# Mutating a nanobody against methylmalonyl-CoA epimerase

The target is methylmalonyl-CoA epimerase from Bacteroidota: MRKIEHLGIAVKDLGKSNELFSRLFGQEAYKVEKVEGEAVVTSFFQIGDVKIELLEAASEDSAIAKFIDKRSEGIHHVAFAVDDIYAEMDRLKKEGFELLNDIPKRGADHKLVVFLHPRSTNGVLVELCQDMGGGSSIK

The starting nanobody, numbered sequentially rather than by an antibody scheme, is: EVQLVESGGGLVQPGRSLTLSCAASGFDASDYANGWYRQAPGKQRELVAVIDGDLAALADSVKGRFTISRDNAKNSIYLQMNSLRPEDTALYYCAAQDGIDFKLYWGQGTQVTVSS

Structure prediction before any mutation:
Amino acid sequence: MRKIEHLGIAVKDLGKSNELFSRLFGQEAYKVEKVEGEAVVTSFFQIGDVKIELLEAASEDSAIAKFIDKRSEGIHHVAFAVDDIYAEMDRLKKEGFELLNDIPKRGADHKLVVFLHPRSTNGVLVELCQDMGGGSSIK
Amino acid sequence: EVQLVESGGGLVQPGRSLTLSCAASGFDASDYANGWYRQAPGKQRELVAVIDGDLAALADSVKGRFTISRDNAKNSIYLQMNSLRPEDTALYYCAAQDGIDFKLYWGQGTQVTVSS
Repeated sequence: MRKIEHLGIAVKDLGKSNELFSRLFGQEAYKVEKVEGEAVVTSFFQIGDVKIELLEAASEDSAIAKFIDKRSEGIHHVAFAVDDIYAEMDRLKKEGFELLNDIPKRGADHKLVVFLHPRSTNGVLVELCQDMGGGSSIK
Repeated sequence: EVQLVESGGGLVQPGRSLTLSCAASGFDASDYANGWYRQAPGKQRELVAVIDGDLAALADSVKGRFTISRDNAKNSIYLQMNSLRPEDTALYYCAAQDGIDFKLYWGQGTQVTVSS
């Protein structure tokens, strides 16, 4: 793992939360993206080297909808950038961590992502993400 | 009923090419993350290629030789295997995984044997 890539924050109303967080950060969201495979709409803020992602559920089936139903709005997950998602998946399985998805899938911001089961990580939803936009993303 | 059916395996000489096909039925493959796994004798099953939307990635061991693609009209996923080597010999599995509930579906596999 190289760095914390982003924090994901579950919100009920992306429009209202964009306004709120824009005032908090003193800057506007630089992108809004619909992530079909996760059934969410995501707003992005860059805070130093870390992104803040505001996540609104696009359907009742979304993990964000389920999270809000149980825990209300809040920090949903932390994501770590990796250089080689295949290698890191293999390493983490050998270390005894449980993956939620076995096939890396499309996440936000042109990344392949894998989630660790929170059971393996003290109740924290951990994401691994690999940037696919750089041309040399898989070694 | 959800089904994945692989085809295109066979016996080939080193340096040759094969195209594996995976026909999906009972679901729309474009709504899933799709992948190809392989399992060589005495080894663990390994993920060799993934495709989801416009993102595709290959494992280092096959990068530059293999290509994954999807034809949404035919609801099919393909693995183009070029410059085949004896170490590519394995049972190849197509897989699909739901991005929301993470249900994972497997084909029964197609054998690829690379031998001189």

None of these binders has been made or tested, so every structure and outcome is a prediction.

## Round 1: V50Y

Can you tell whether binding gets worse or better with V50Y? Most likely neither, by prediction. In CDR2, valine rests against the target's Y86, I103 and P104. Tyrosine trades I103 for L112, and the binder loses backbone hydrogen bonds while gaining one elsewhere. These changes seem to cancel, so the starting design remains the template, the best so far.

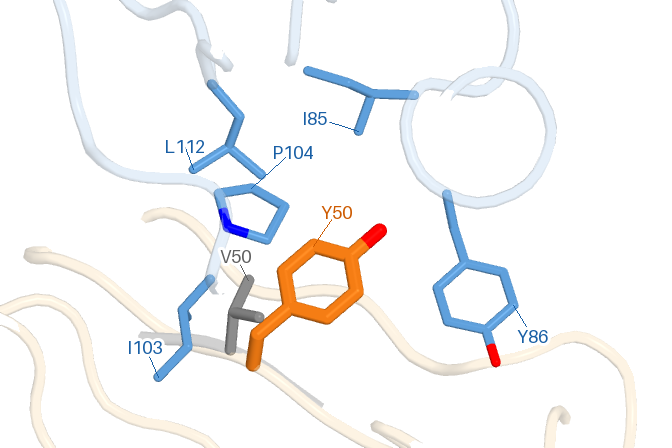
V50Y is shown near target Y86, I103, P104 and L112, with the old side chain gray, the new one orange and target residues blue. These views use one predicted model apiece and draw its polar contacts as dashes; the text counts only contacts that most of the models share.

## Round 2: G99H

Does G99H weaken or strengthen binding? It is predicted to strengthen it. This CDR3 glycine offers only a backbone hydrogen bond to target K105. Histidine keeps that bond and lies against target G37 and K105, which plausibly outweighs the lost bond from binder Y37 to the backbone of target D102. G99H joins the template.

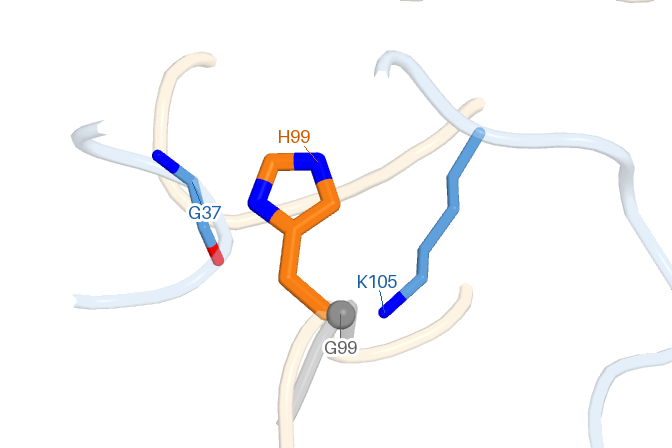
G99H is shown with target G37 and K105.

## Round 3: L58Q

Is this binder improved by L58Q? It appears not; computed binding holds steady. Leucine in CDR2 only grazes target Y86, whereas glutamine hydrogen-bonds to target S137. That residue lies near the chain's end, where flexibility may make a bond worth little. The template keeps leucine.

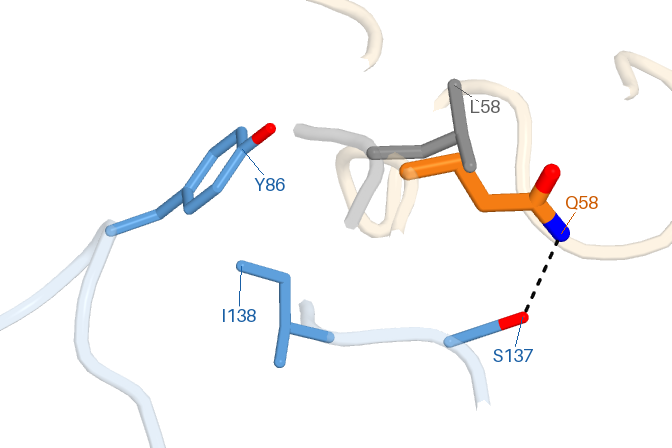
L58Q is shown with target Y86, S137 and I138.

## Round 4: D52Y

Would you expect worse or better binding with D52Y? Far worse, the prediction says. This CDR2 aspartate nestles against target K105 and R106 and hydrogen-bonds to the R106 backbone. The variant cannot be placed reliably on the target, so its contacts are unknown, though the ring may simply be too large. Aspartate stays.

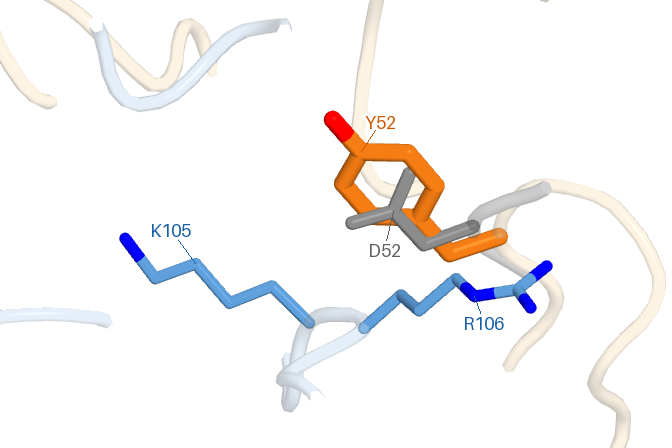
D52Y is shown with target K105 and R106.

## Round 5: V50F

Does V50F loosen or tighten binding? Neither, as modelled. Phenylalanine keeps valine's contacts with target I103 and P104 and leans on Y86 and L112, while the backbone hydrogen bonds to Y86 rearrange. As with tyrosine, a ring seems to fit here without helping. The template keeps valine.

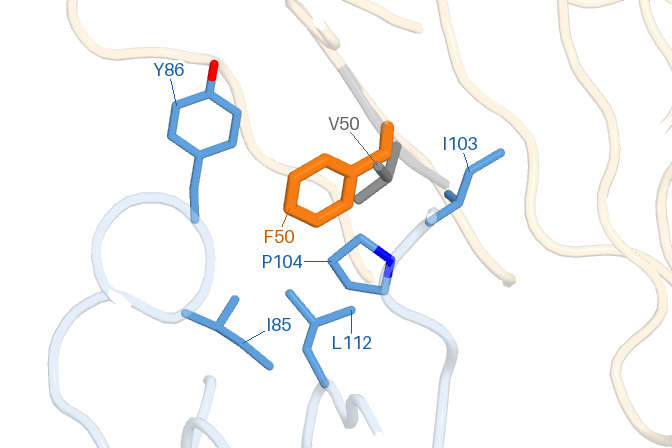
V50F is shown with target Y86, I103, P104 and L112.

## Round 6: L104F

Is L104F an improvement? Apparently not; predicted binding is about the same. This CDR3 leucine touches target D102 and I103, while phenylalanine touches only I103. Binder Q97 also loses some of its hold on D102, at no evident cost. The mutation is left behind.

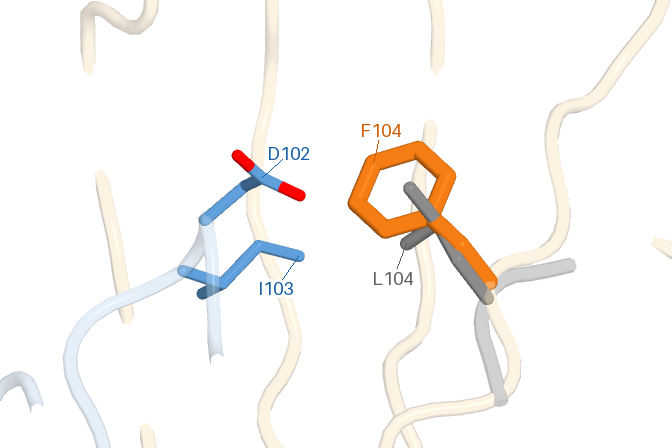
L104F is shown with target D102 and I103.

## Round 7: L58I

Can you say whether L58I makes binding worse or better? Neither is expected. Isoleucine, like leucine, merely brushes target Y86. Binder Y37 regains its hydrogen bond to the backbone of target D102, but that appears to count for little, and the template is unchanged.

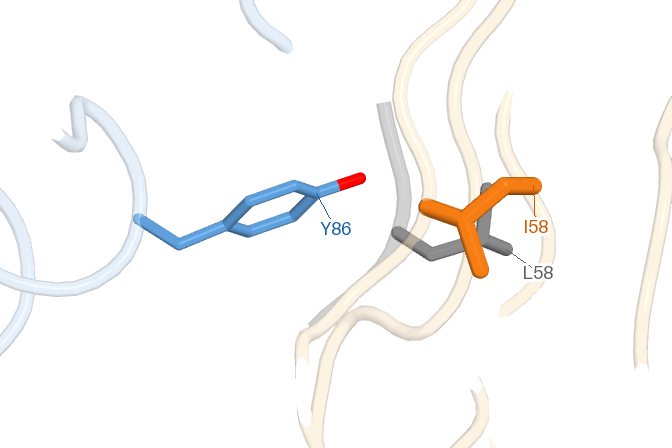
L58I is shown with target Y86.

## Round 8: A33W

Does A33W weaken or strengthen binding? It greatly weakens predicted binding. The alanine, in CDR1, tucks its methyl group against target I103 and K105. No dependable bound arrangement emerges for tryptophan, which suggests there is no room for it. Alanine stays.

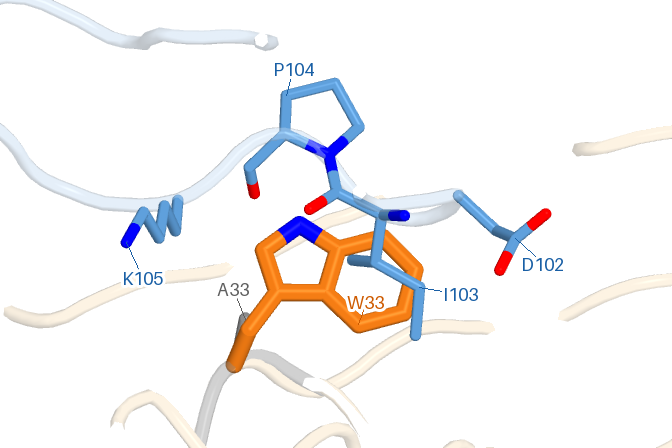
A33W is laid onto the earlier design's pose, beside target D102, I103, P104 and K105.

## Round 9: D98E

Is the binder improved by D98E? It appears so, in the computation. Neither acid makes lasting contact with the target from this CDR3 position. Nearby, however, binder D101 gains a salt bridge to target K66, while binder F102 leaves target K105. The benefit may therefore be indirect, through a shift in the loop. D98E enters the template.

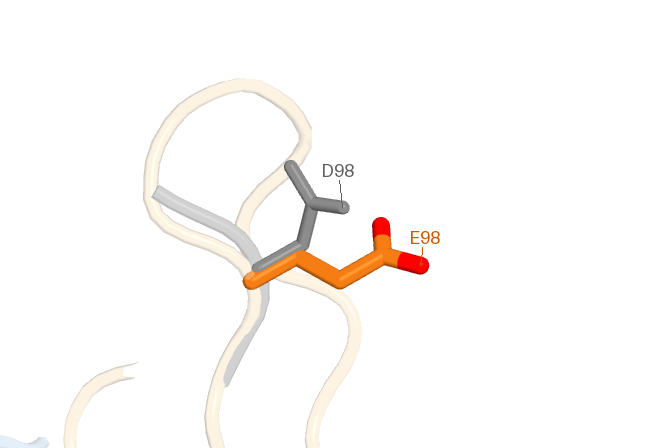
D98E is shown with no target residue close enough to draw.

## Round 10: D52S, A57S and F102Y

Does binding get worse or better with D52S, A57S and F102Y together? Better, by prediction. In CDR2, S52 preserves aspartate's contacts with target K105 and R106. S57 keeps alanine's backbone bond to target Y86 and adds packing and a further hydrogen bond to it. In CDR3, Y102 still sits against target L100 and N101 and now hydrogen-bonds to K105.

Elsewhere, binder H99 gains a bond to target E38, while binder Y37 and Q97 lose packing. The new hydroxyls plausibly add polar contacts with little bulk, but this round cannot credit any single mutation. All three join the template.

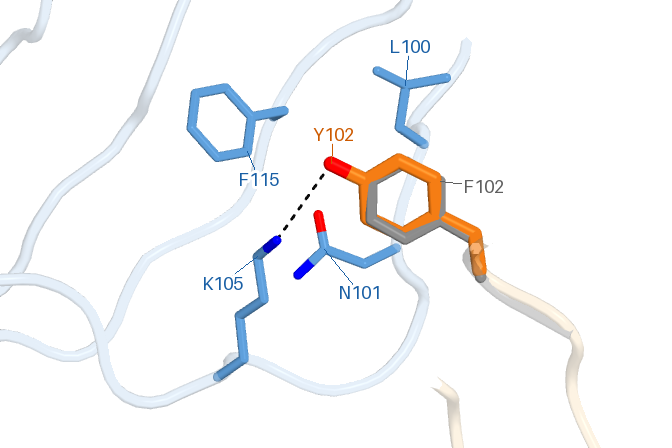
F102Y is shown with target L100, N101, K105 and F115.

## Round 11: A33D

Does A33D strengthen or weaken binding? It is expected to weaken it. Aspartate keeps alanine's contact with target K105 but loses I103, and binder Q97 and H99 lose hydrogen bonds. Even with a lysine nearby, a charge seems ill suited to a snug spot beside isoleucine. The template keeps alanine.

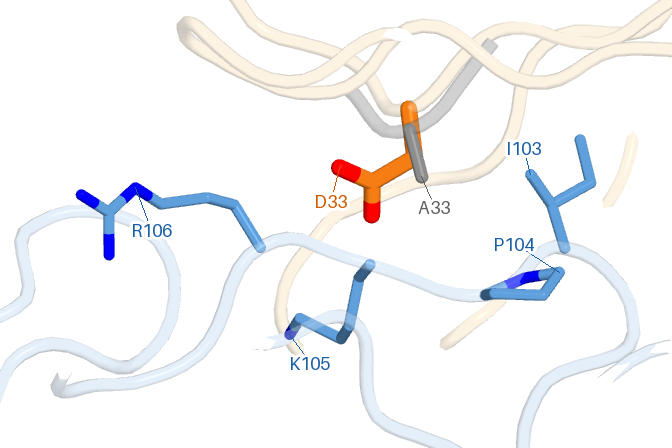
A33D is shown with target I103, P104, K105 and R106.

## Round 12: Q97L

Does Q97L improve the binder? It appears not; modelled binding worsens. This CDR3 glutamine hydrogen-bonds to the target's D102 side chain and to the backbone of D102 and I103. Leucine touches target N101 and I103, but its side chain cannot form such bonds, which is the likely cost. The salt bridge from binder D101 to target K66 also disappears. Glutamine stays.

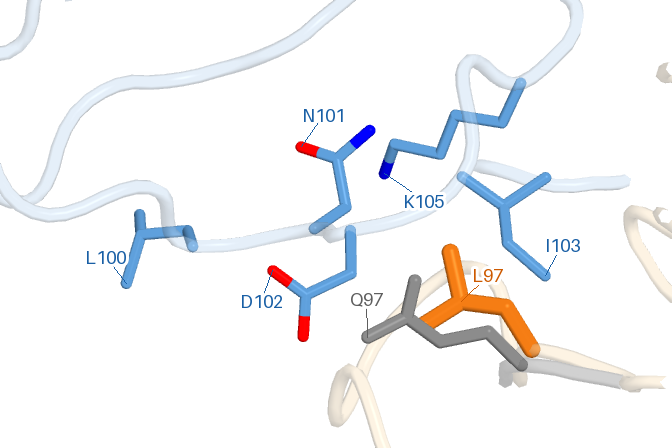
Q97L is shown with target N101, D102 and I103.

## Round 13: A33F

Can you tell which way binding moves with A33F? It is predicted to get far worse. Phenylalanine retains target I103 and K105 and adds N101 and P104, while binder H99 loses its packing against K105. The contacts alone do not explain so large a drop, but crowding would fit both this result and the one for tryptophan. Alanine stays again.

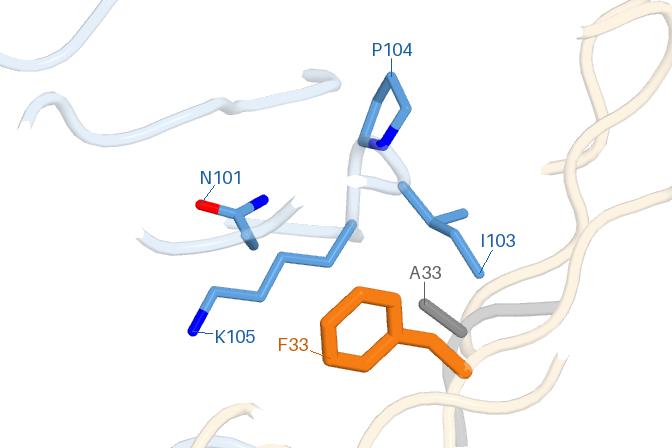
A33F is shown with target N101, I103, P104 and K105.

## Round 14: S52D

Does S52D weaken or strengthen binding? Neither; the prediction is steady. Restored aspartate meets target K105 and R106 just as serine does, and losing the bond from binder H99 to target E38 has no apparent cost. This suggests that the gain in round 10 comes from A57S, F102Y or both. The template keeps serine.

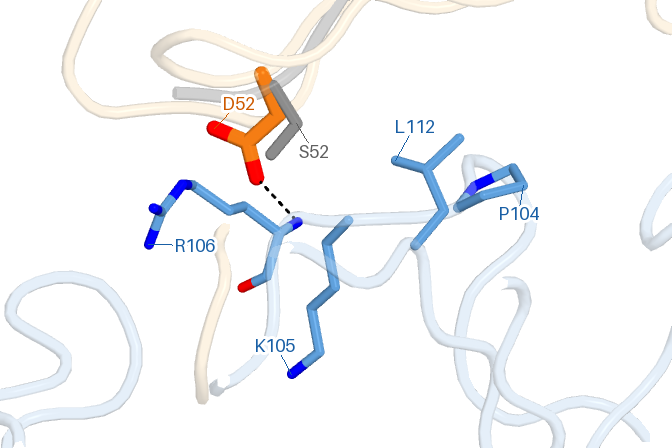
S52D is shown with target P104, K105, R106 and L112.

## Round 15: N34L, L55F and S57L

Is this binder improved by N34L, L55F and S57L together? It appears not; computed binding falls sharply. Position 34 in CDR1 scarcely reaches target I103 either way. In CDR2, F55 meets the same target residues as leucine: R106, H110, K111, L112 and M132. L57 keeps the backbone bond to target Y86 and reaches L112, but loses serine's additional hydrogen bond. That loss, crowding at 55 or a disturbed fold at 34 could each contribute, and they cannot be separated here. None is kept.

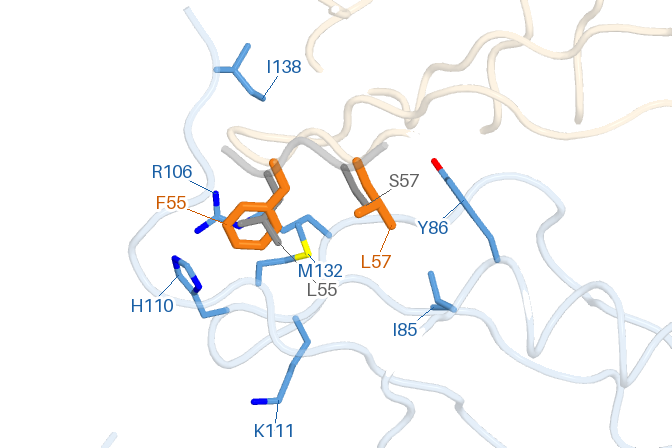
L55F and S57L are shown with target Y86, R106, H110, K111 and M132.

## What this target wants

The best design is the template from round 10, predicted to bind far better than the start. It carries D52S, A57S, D98E, G99H and F102Y: EVQLVESGGGLVQPGRSLTLSCAASGFDASDYANGWYRQAPGKQRELVAVISGDLASLADSVKGRFTISRDNAKNSIYLQMNSLRPEDTALYYCAAQEHIDYKLYWGQGTQVTVSS

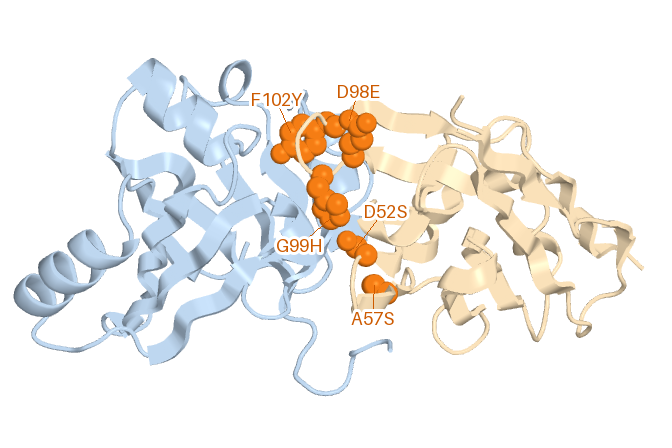
The whole final complex is shown with the target pale blue, the binder pale orange and side chains that differ from the start as orange spheres.

The predictions favor a binder that follows the target's stretch from L100 to R106 and also holds target Y86. In CDR3, they favor a hydrogen-bonding glutamine at 97, histidine over glycine at 99, and glutamate at 98, which seems to act indirectly. Serine at 57 and tyrosine at 102 are favored as a pair, bonding to target Y86 and K105 respectively. Binder L47, V50 and L55 supply nonpolar contact, and binder D54 forms a salt bridge with target R106, though of these only V50 is varied alone.

The predictions also favor small side chains where the fit looks close: alanine at binder position 33, and serine or aspartate at 52. They argue against aromatic rings at either site, an acid at 33, leucine at 97, and the combination of N34L, L55F and S57L. The substitutions tried at binder positions 50, 58 and 104 are tolerated but bring no predicted gain.